# Fitting a minibinder to the loops and strands of a desulfoferrodoxin domain

The chemical problem at this site is that charged, polar and greasy groups lie close together, largely on loops and strands. A binder has to cover a valine or a proline while accommodating the lysine, histidine or carboxylate next door. The target is a desulfoferrodoxin ferrous iron-binding domain-containing protein from Alexandrium catenella, and the binder is an 88-residue minibinder. Every structure and binding outcome here is a computed prediction, with no assay behind it.

Target sequence: MGELGSSEPPFAEWEAKGVFEASDEGKWAGKSAKHVPVITSSGGGKVSVNVPHVMEPDHYITSIWIKDEAGKVLDHKMLKPEDGAASADFTVAVGATITAFEQCNQHDVWKSGVFSVE

Starting binder sequence: MSEEEKLFIELIKSKKSKEKFIKFLKENKKKLDKFVVKYAIKDKELIKKFSKFMYYVDDDNYEKLNDEKIKSIKELFEKVYKKNGLIQ

Computed backbone of the complex, before any changes:
Amino acid sequence: MGELGSSEPPFAEWEAKGVFEASDEGKWAGKSAKHVPVITSSGGGKVSVNVPHVMEPDHYITSIWIKDEAGKVLDHKMLKPEDGAASADFTVAVGATITAFEQCNQHDVWKSGVFSVE
Amino acid sequence: MSEEEKLFIELIKSKKSKEKFIKFLKENKKKLDKFVVKYAIKDKELIKKFSKFMYYVDDDNYEKLNDEKIKSIKELFEKVYKKNGLIQ
């Protein structure tokens, strides 16, 4: 367990329960539009990852993380309902290829498509 | 202008009872999601406001809406429309 007070959440444990995406919603039919993370570049390796989801104590996005092509977690952000927006900003190498992930406390993990950083 | 954009313009300009307003939102949830992704997803302040709005729709808390909150929702859509050049 190590989530409380640890520096990194158990992403692998959450992912083992299923990772869903726009083309494969699995048991969560109809939920991709509010769960699939959206990556936007603003140049210089700066990216914003946003999830258009409610942020309430009993239903919120707990974290956002990004992986490289090899599946290595490059960076992450832990979220609280009080943040009000499921949003994270990261800086990675220009030209890097990444995938964004998020965990909903009710609807498992969702991932974006592959994204080329500008 | 897309069909969802025309529909939400109608939302901000028309008067509806609370019940009709809620029904309209529930019947158009998928179009609302597309709107948010298209026009709000890059703006953290807009996402905050839409996330709070989604509380009333996604989590079946529509009974907690009142005239003041409905007005704020309409103003949010109007602001997004003006900011994106969809209306003056």

In the starting model, the binder's helix 2 faces target A33 and K34, and the loop after it crosses target V38, T40, N50 and P52. Helix 3 runs from target S87 and A85 toward H53, E56 and K34, and the following loop reaches target H59. Each variant carries one substitution in the binder and is compared with the incumbent, the best design up to that point.

## The far end of helix 3 and the histidine loop

In terms of predicted binding to the target, Y55E makes the binder far inferior to the incumbent, which is the starting design. Binder Y55, in helix 3, rests against target E56; with glutamate there, the complex cannot be modelled reliably. The substitution removes a broad ring and would bring two carboxylates together, and either could be responsible.

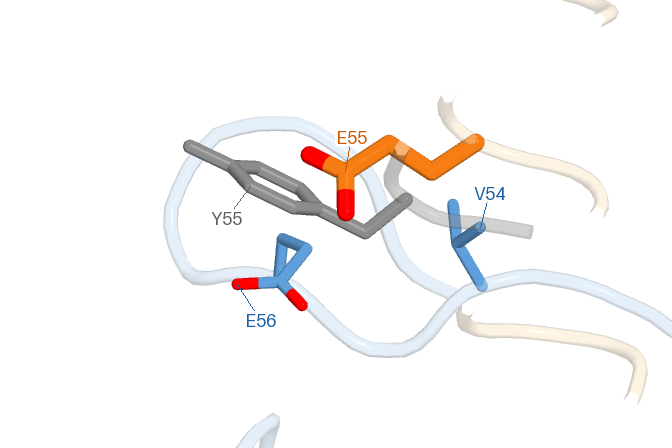
Y55E beside target V54 and E56, with the old side chain gray, the new one orange and target residues blue. Throughout, dashed lines are the polar contacts of just the one model drawn; some don't hold up in repeat predictions, and the text doesn't count them.

For the D59F variant, we'd expect weaker binding than the incumbent's. Binder D59, in the loop after helix 3, hydrogen-bonds to target H59, although it lies close to the like charge of target D58. Phenylalanine removes that repulsion and lies against target V54, E56 and H59, but gives up the hydrogen bond, and binder I47 loses touch with target N50. The polar pairing seems worth more than the added surface.

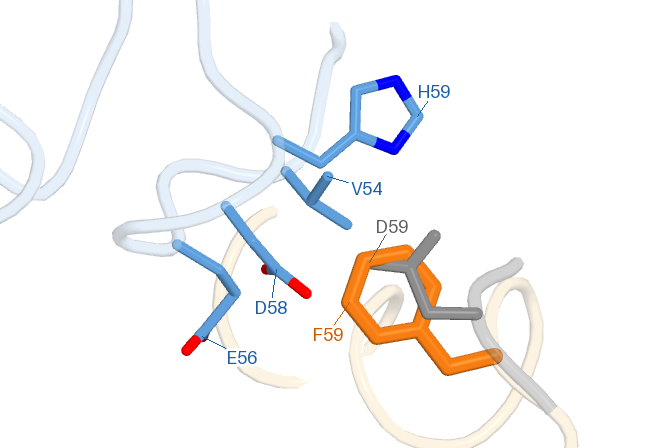
D59F with target V54, E56, D58 and H59.

When Y55L is introduced into the incumbent, predicted binding declines sharply. The tyrosine's contact with target E56 gives way to a complex with no dependable geometry. Leucine is neutral, so charge repulsion cannot be the whole story at this position, and an ordinary hydrophobic side chain is apparently no substitute for the flat, hydroxyl-bearing ring.

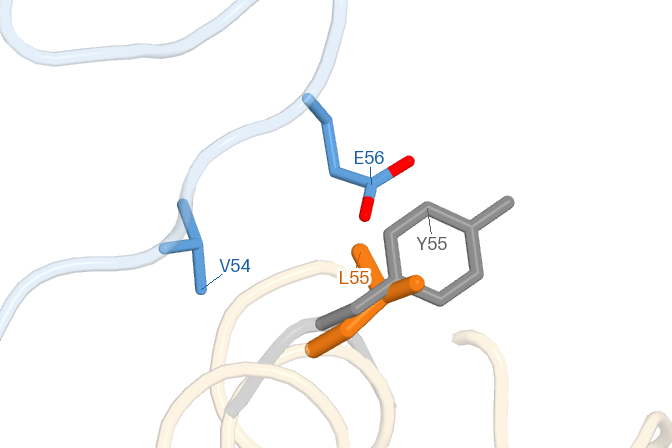
Y55L near target V54 and E56.

## The strand face and the connecting loop

With K44N, modelled binding weakens drastically. Binder K44, at the start of helix 3, lies along target S87 and forms a salt bridge with target D89, despite having target K77 nearby. Asparagine has neither the reach nor the charge, and the variant finds no convincing placement. This comparison alone cannot say which property matters more.

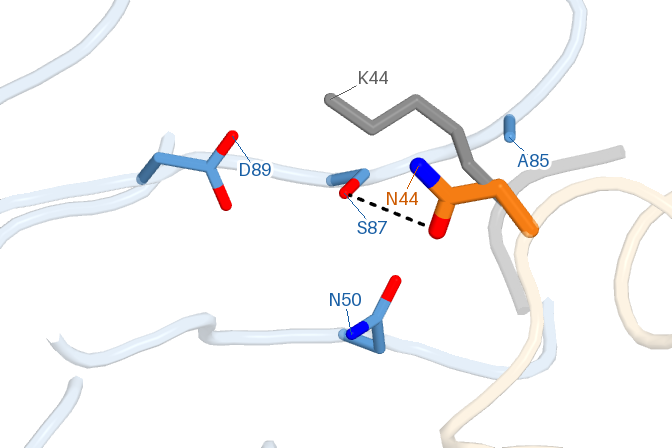
K44N among target N50, A85, S87 and D89.

The I41Y variant is predicted to bind the target worse. From the loop between helices 2 and 3, binder I41 nestles against target V38, N50 and P52 and makes a backbone hydrogen bond to N50. Tyrosine keeps V38 and P52 but loses N50, hydrogen bond included, and binder D58 no longer lies snugly against target K34. I suspect the larger ring displaces a loop that a compact aliphatic residue lets sit close.

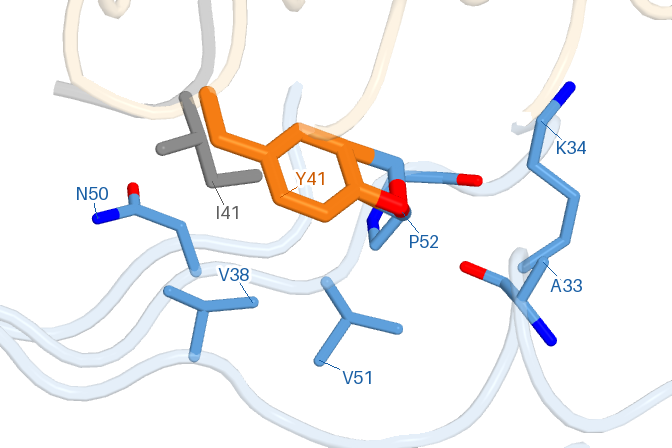
I41Y with target V38, N50, P52 and their neighbours.

## Around the target's lysine and histidine loop

In computed binding, D33G leaves the binder far inferior to the incumbent. Binder D33, in helix 2, touches target A33 and K34 and forms a salt bridge with that lysine. With glycine, the model no longer settles on a trustworthy complex. The missing charge pair is the obvious suspect, though glycine may also loosen the helix.

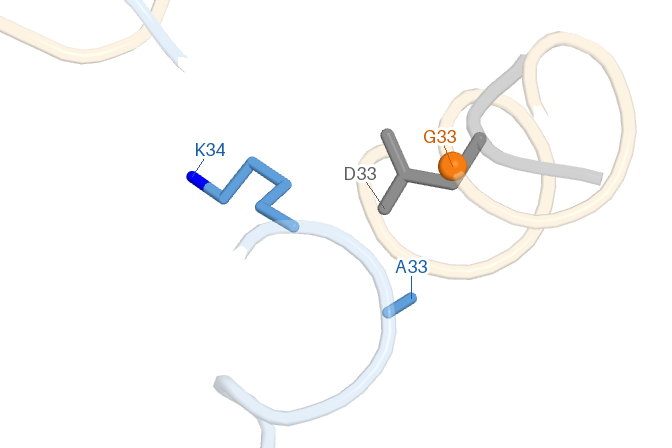
D33G facing target A33 and K34.

For D59T, we'd expect much weaker binding. The aspartate's hydrogen bond to target H59 is again at stake, and this time no reliable arrangement emerges. Threonine is small and can form hydrogen bonds, so its showing alongside phenylalanine suggests that the site prefers the charge or geometry of a carboxylate.

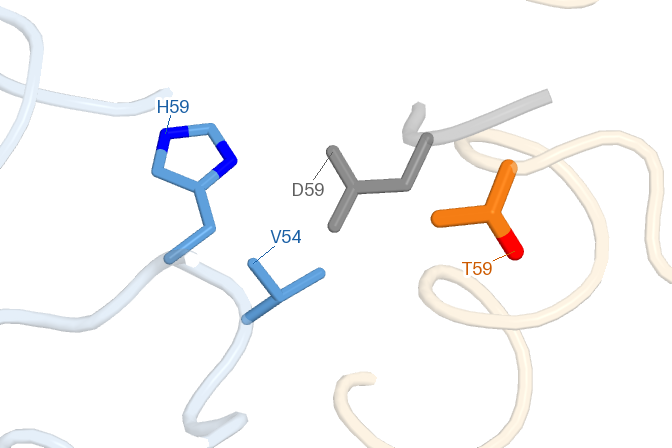
D59T near target V54 and H59.

When K30R is introduced, predicted binding holds steady, and the incumbent stays. Neither lysine nor arginine makes a lasting target contact from this spot on helix 2. Elsewhere, the salt bridge between binder K44 and target D89 disappears at no evident cost, a sign that this pair is dispensable.

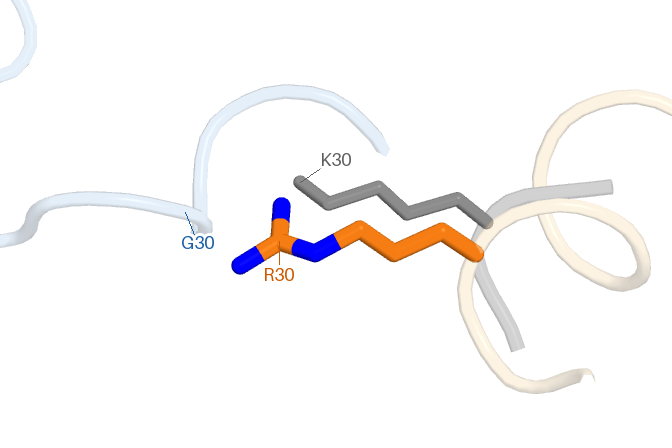
K30R near target G30.

With Y55A, modelled binding falls steeply. Alanine removes the ring that lay against target E56, and once more the binder cannot be placed with confidence. Acidic, aliphatic and small replacements have now all fared alike, which points to something the tyrosine itself supplies, though ring and hydroxyl are not tested separately.

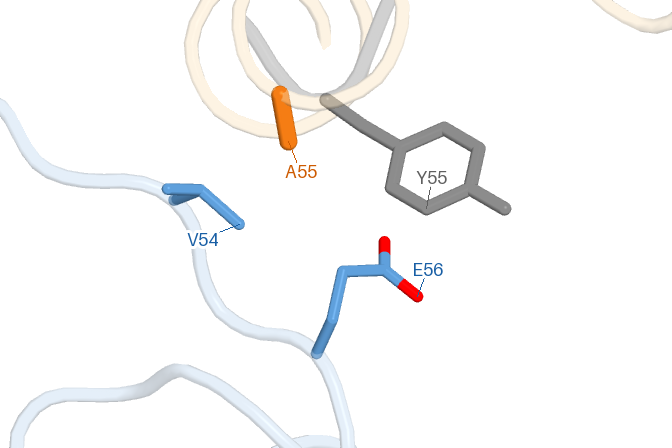
Y55A laid onto the earlier design's pose, beside target V54 and E56.

The V57T variant is expected to bind far better, and it becomes the incumbent. Binder V57, in helix 3, has no persistent target contact, and threonine only grazes target K34. Meanwhile binder D33 loses contact with target A33, and binder I47 with target N50. A hydroxyl may suit the lysine's surroundings better than a methyl group, but these contacts do not explain so large a gain.

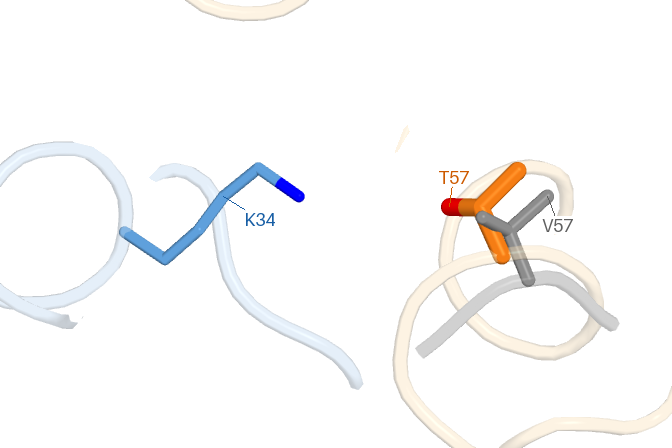
V57T beside target K34.

## Where helix 3 meets the strands

As far as predicted binding goes, I47L leaves the binder on par with the new incumbent, and it is not kept. In that design, binder I47 in helix 3 leans on target P52 and A85. Leucine retains A85 and exchanges P52 for N50. The patch appears to accept either branching pattern.

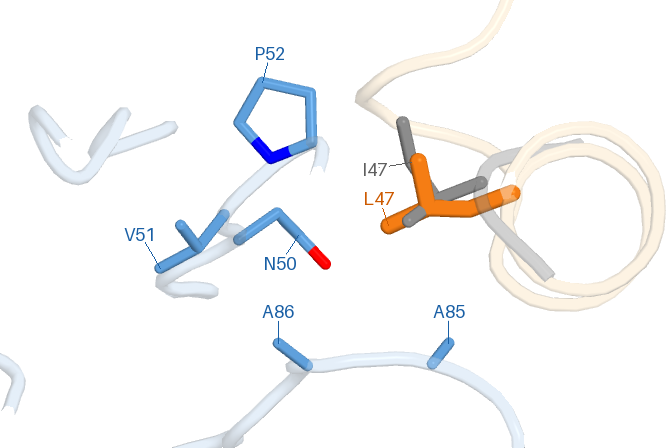
I47L among target N50, P52, A85 and nearby residues.

For the K44G variant, we'd expect weaker binding than the incumbent's. Here binder K44 already lacks its salt bridge to target D89, but still lies along target S87, and glycine has no steady contact at all. Taken with the asparagine variant, this suggests that the long side chain matters beyond that charge pair, perhaps also by supporting the helix.

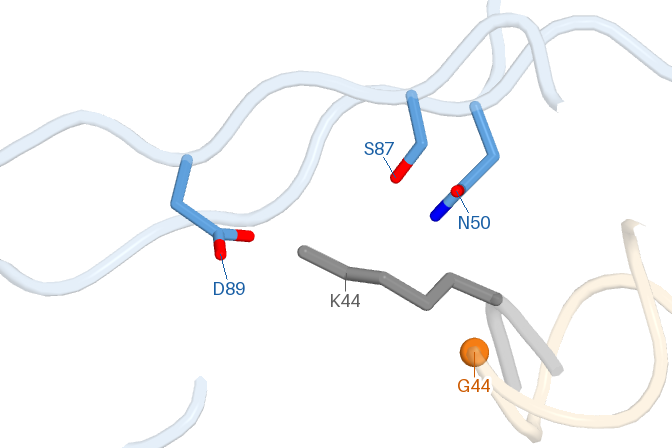
K44G with target N50, S87 and D89.

When I47T is introduced, predicted binding is essentially unchanged, so the incumbent remains. Threonine holds on to target A85 but not P52. Binder I41 loses its backbone hydrogen bond to target N50 and binder K42 leaves target T40, while binder D59 gains contact with target V54. Position 47 therefore looks permissive, and since that hydrogen bond can go without penalty here, its loss may not fully account for the I41Y result.

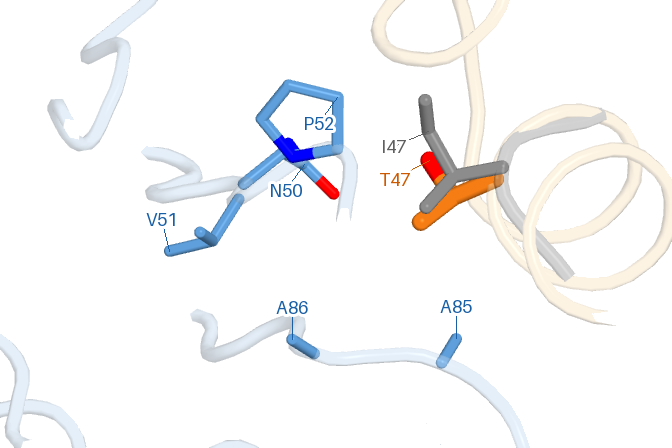
I47T among target N50, P52, A85 and nearby residues.

## Helices 2 and 3 against the lysine and the proline loop

With D58Q, modelled binding holds steady, and the substitution is not carried forward. Binder D58, in helix 3, forms a salt bridge with target K34. Glutamine instead touches target K34, H53, V54 and H59, hydrogen-bonding to H53 and to the backbone of V54. Binder D33 regains target A33, binder M54 picks up target V54, and binder K29 is no longer close to target K34. The richer network seems only to make up for the lost charge pair.

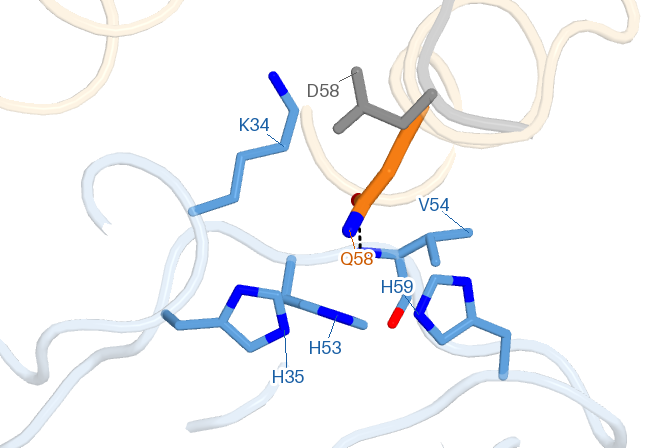
D58Q with target K34, H35, H53, V54 and H59.

The M54A variant is predicted to bind better, and it takes over as incumbent, now carrying V57T+M54A. Binder M54, in helix 3, presses against target K34, P52 and H53, whereas alanine touches only target V54. Giving up contacts can help if the side chain making them is crowded, and my reading is that a lone methyl group lets the helix seat more comfortably against this loop.

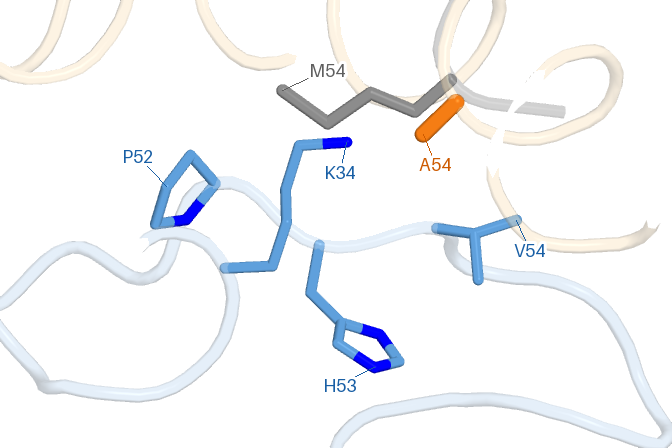
M54A with target K34, P52, H53 and V54.

On this new background, D59F makes the binder far inferior to the incumbent in computed binding. Binder D59 both lies against target H59 and hydrogen-bonds to it, still with target D58 nearby. Phenylalanine again covers target V54, E56 and H59 without the hydrogen bond, and binder I47 slips off target P52. The same preference in both backgrounds strengthens the case for the aspartate.

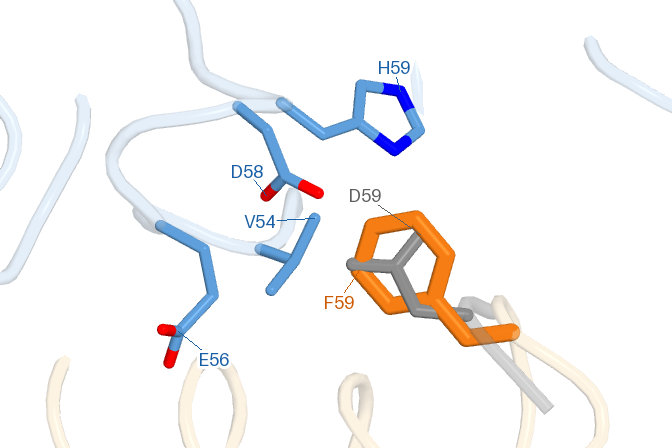
D59F in the V57T+M54A binder, with target V54, E56, D58 and H59.

For K29E, we'd expect binding to be much weaker than the incumbent's. Binder K29, in helix 2, sits near the like charge of target K34, and glutamate turns that apparent repulsion into a salt bridge. Binder D33 also regains target A33, and binder I47 shifts from target P52 to N50. The contacts offer no good explanation for the drop. Possibly another acid crowds binder D33 and D58, which already pair with that lysine in the incumbent.

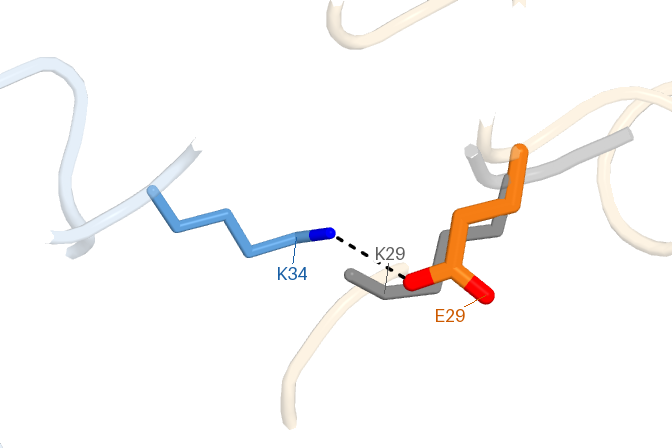
K29E beside target K34.

When V37I is introduced, predicted binding stays about level, and the incumbent is retained. Binder V37, in helix 2, only brushes target A33, V38 and P52, while isoleucine makes firmer contact with A33. Binder D33 also touches target A33 again, and binder Y55 adds target V54. There seems to be room for the extra carbon but little reward for it.

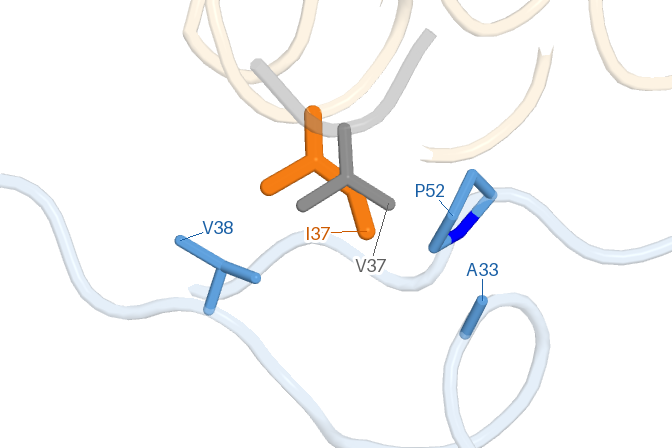
V37I with target A33, V38 and P52.

With A54V, modelled binding weakens severely. Binder A54 fits against target V54, but valine in its place leaves no credible bound arrangement. This agrees with the idea that space is tight: flexible methionine may bend aside, whereas valine branches right beside the backbone. Valine's poorer helix propensity could also contribute.

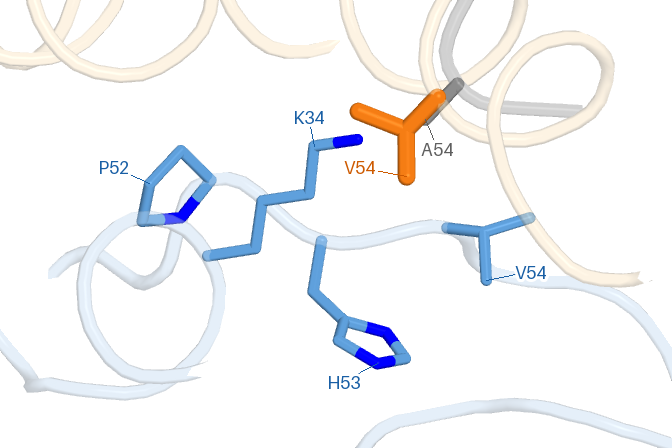
Binder A54V with target K34, P52, H53 and V54.

## What the target asks of a binder

The best design overall is V57T+M54A. It is predicted to bind far better than the starting design, and its interface is modelled with confidence.

Final binder sequence: MSEEEKLFIELIKSKKSKEKFIKFLKENKKKLDKFVVKYAIKDKELIKKFSKFAYYTDDDNYEKLNDEKIKSIKELFEKVYKKNGLIQ

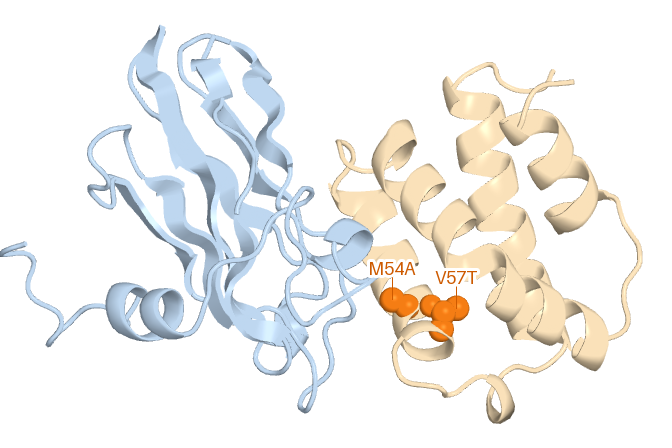
The final complex, with the target pale blue, the binder pale orange and the side chains that differ from the start shown as orange spheres.

Along helix 3 and the loop beyond it, the predictions favor tyrosine at binder position 55 against target E56, and aspartate at 59 to hydrogen-bond with target H59. They favor a very small residue, alanine, at 54 against target V54, and threonine over valine at 57, although the basis of that gain remains unclear.

Across the rest of the interface, they favor aspartate at binder position 33 to pair with target K34, compact isoleucine at 41 over target V38, N50 and P52, and the long lysine at 44 along target S87. There is more latitude at 47, which takes isoleucine, leucine or threonine, and at 58, which takes aspartate or glutamine. The conservative exchanges at 30 and 37 make little predicted difference.

The models argue against bulk or branching at binder position 54, a large ring at 41 or 59, giving up the tyrosine at 55 or the acids at 33 and 59, and shortening 44. They also disfavor glutamate at 29, despite the salt bridge it offers. On this surface, an extra contact or a relieved repulsion is a poor guide by itself, and the predictions seem to favor side chains whose size and polarity match their immediate surroundings.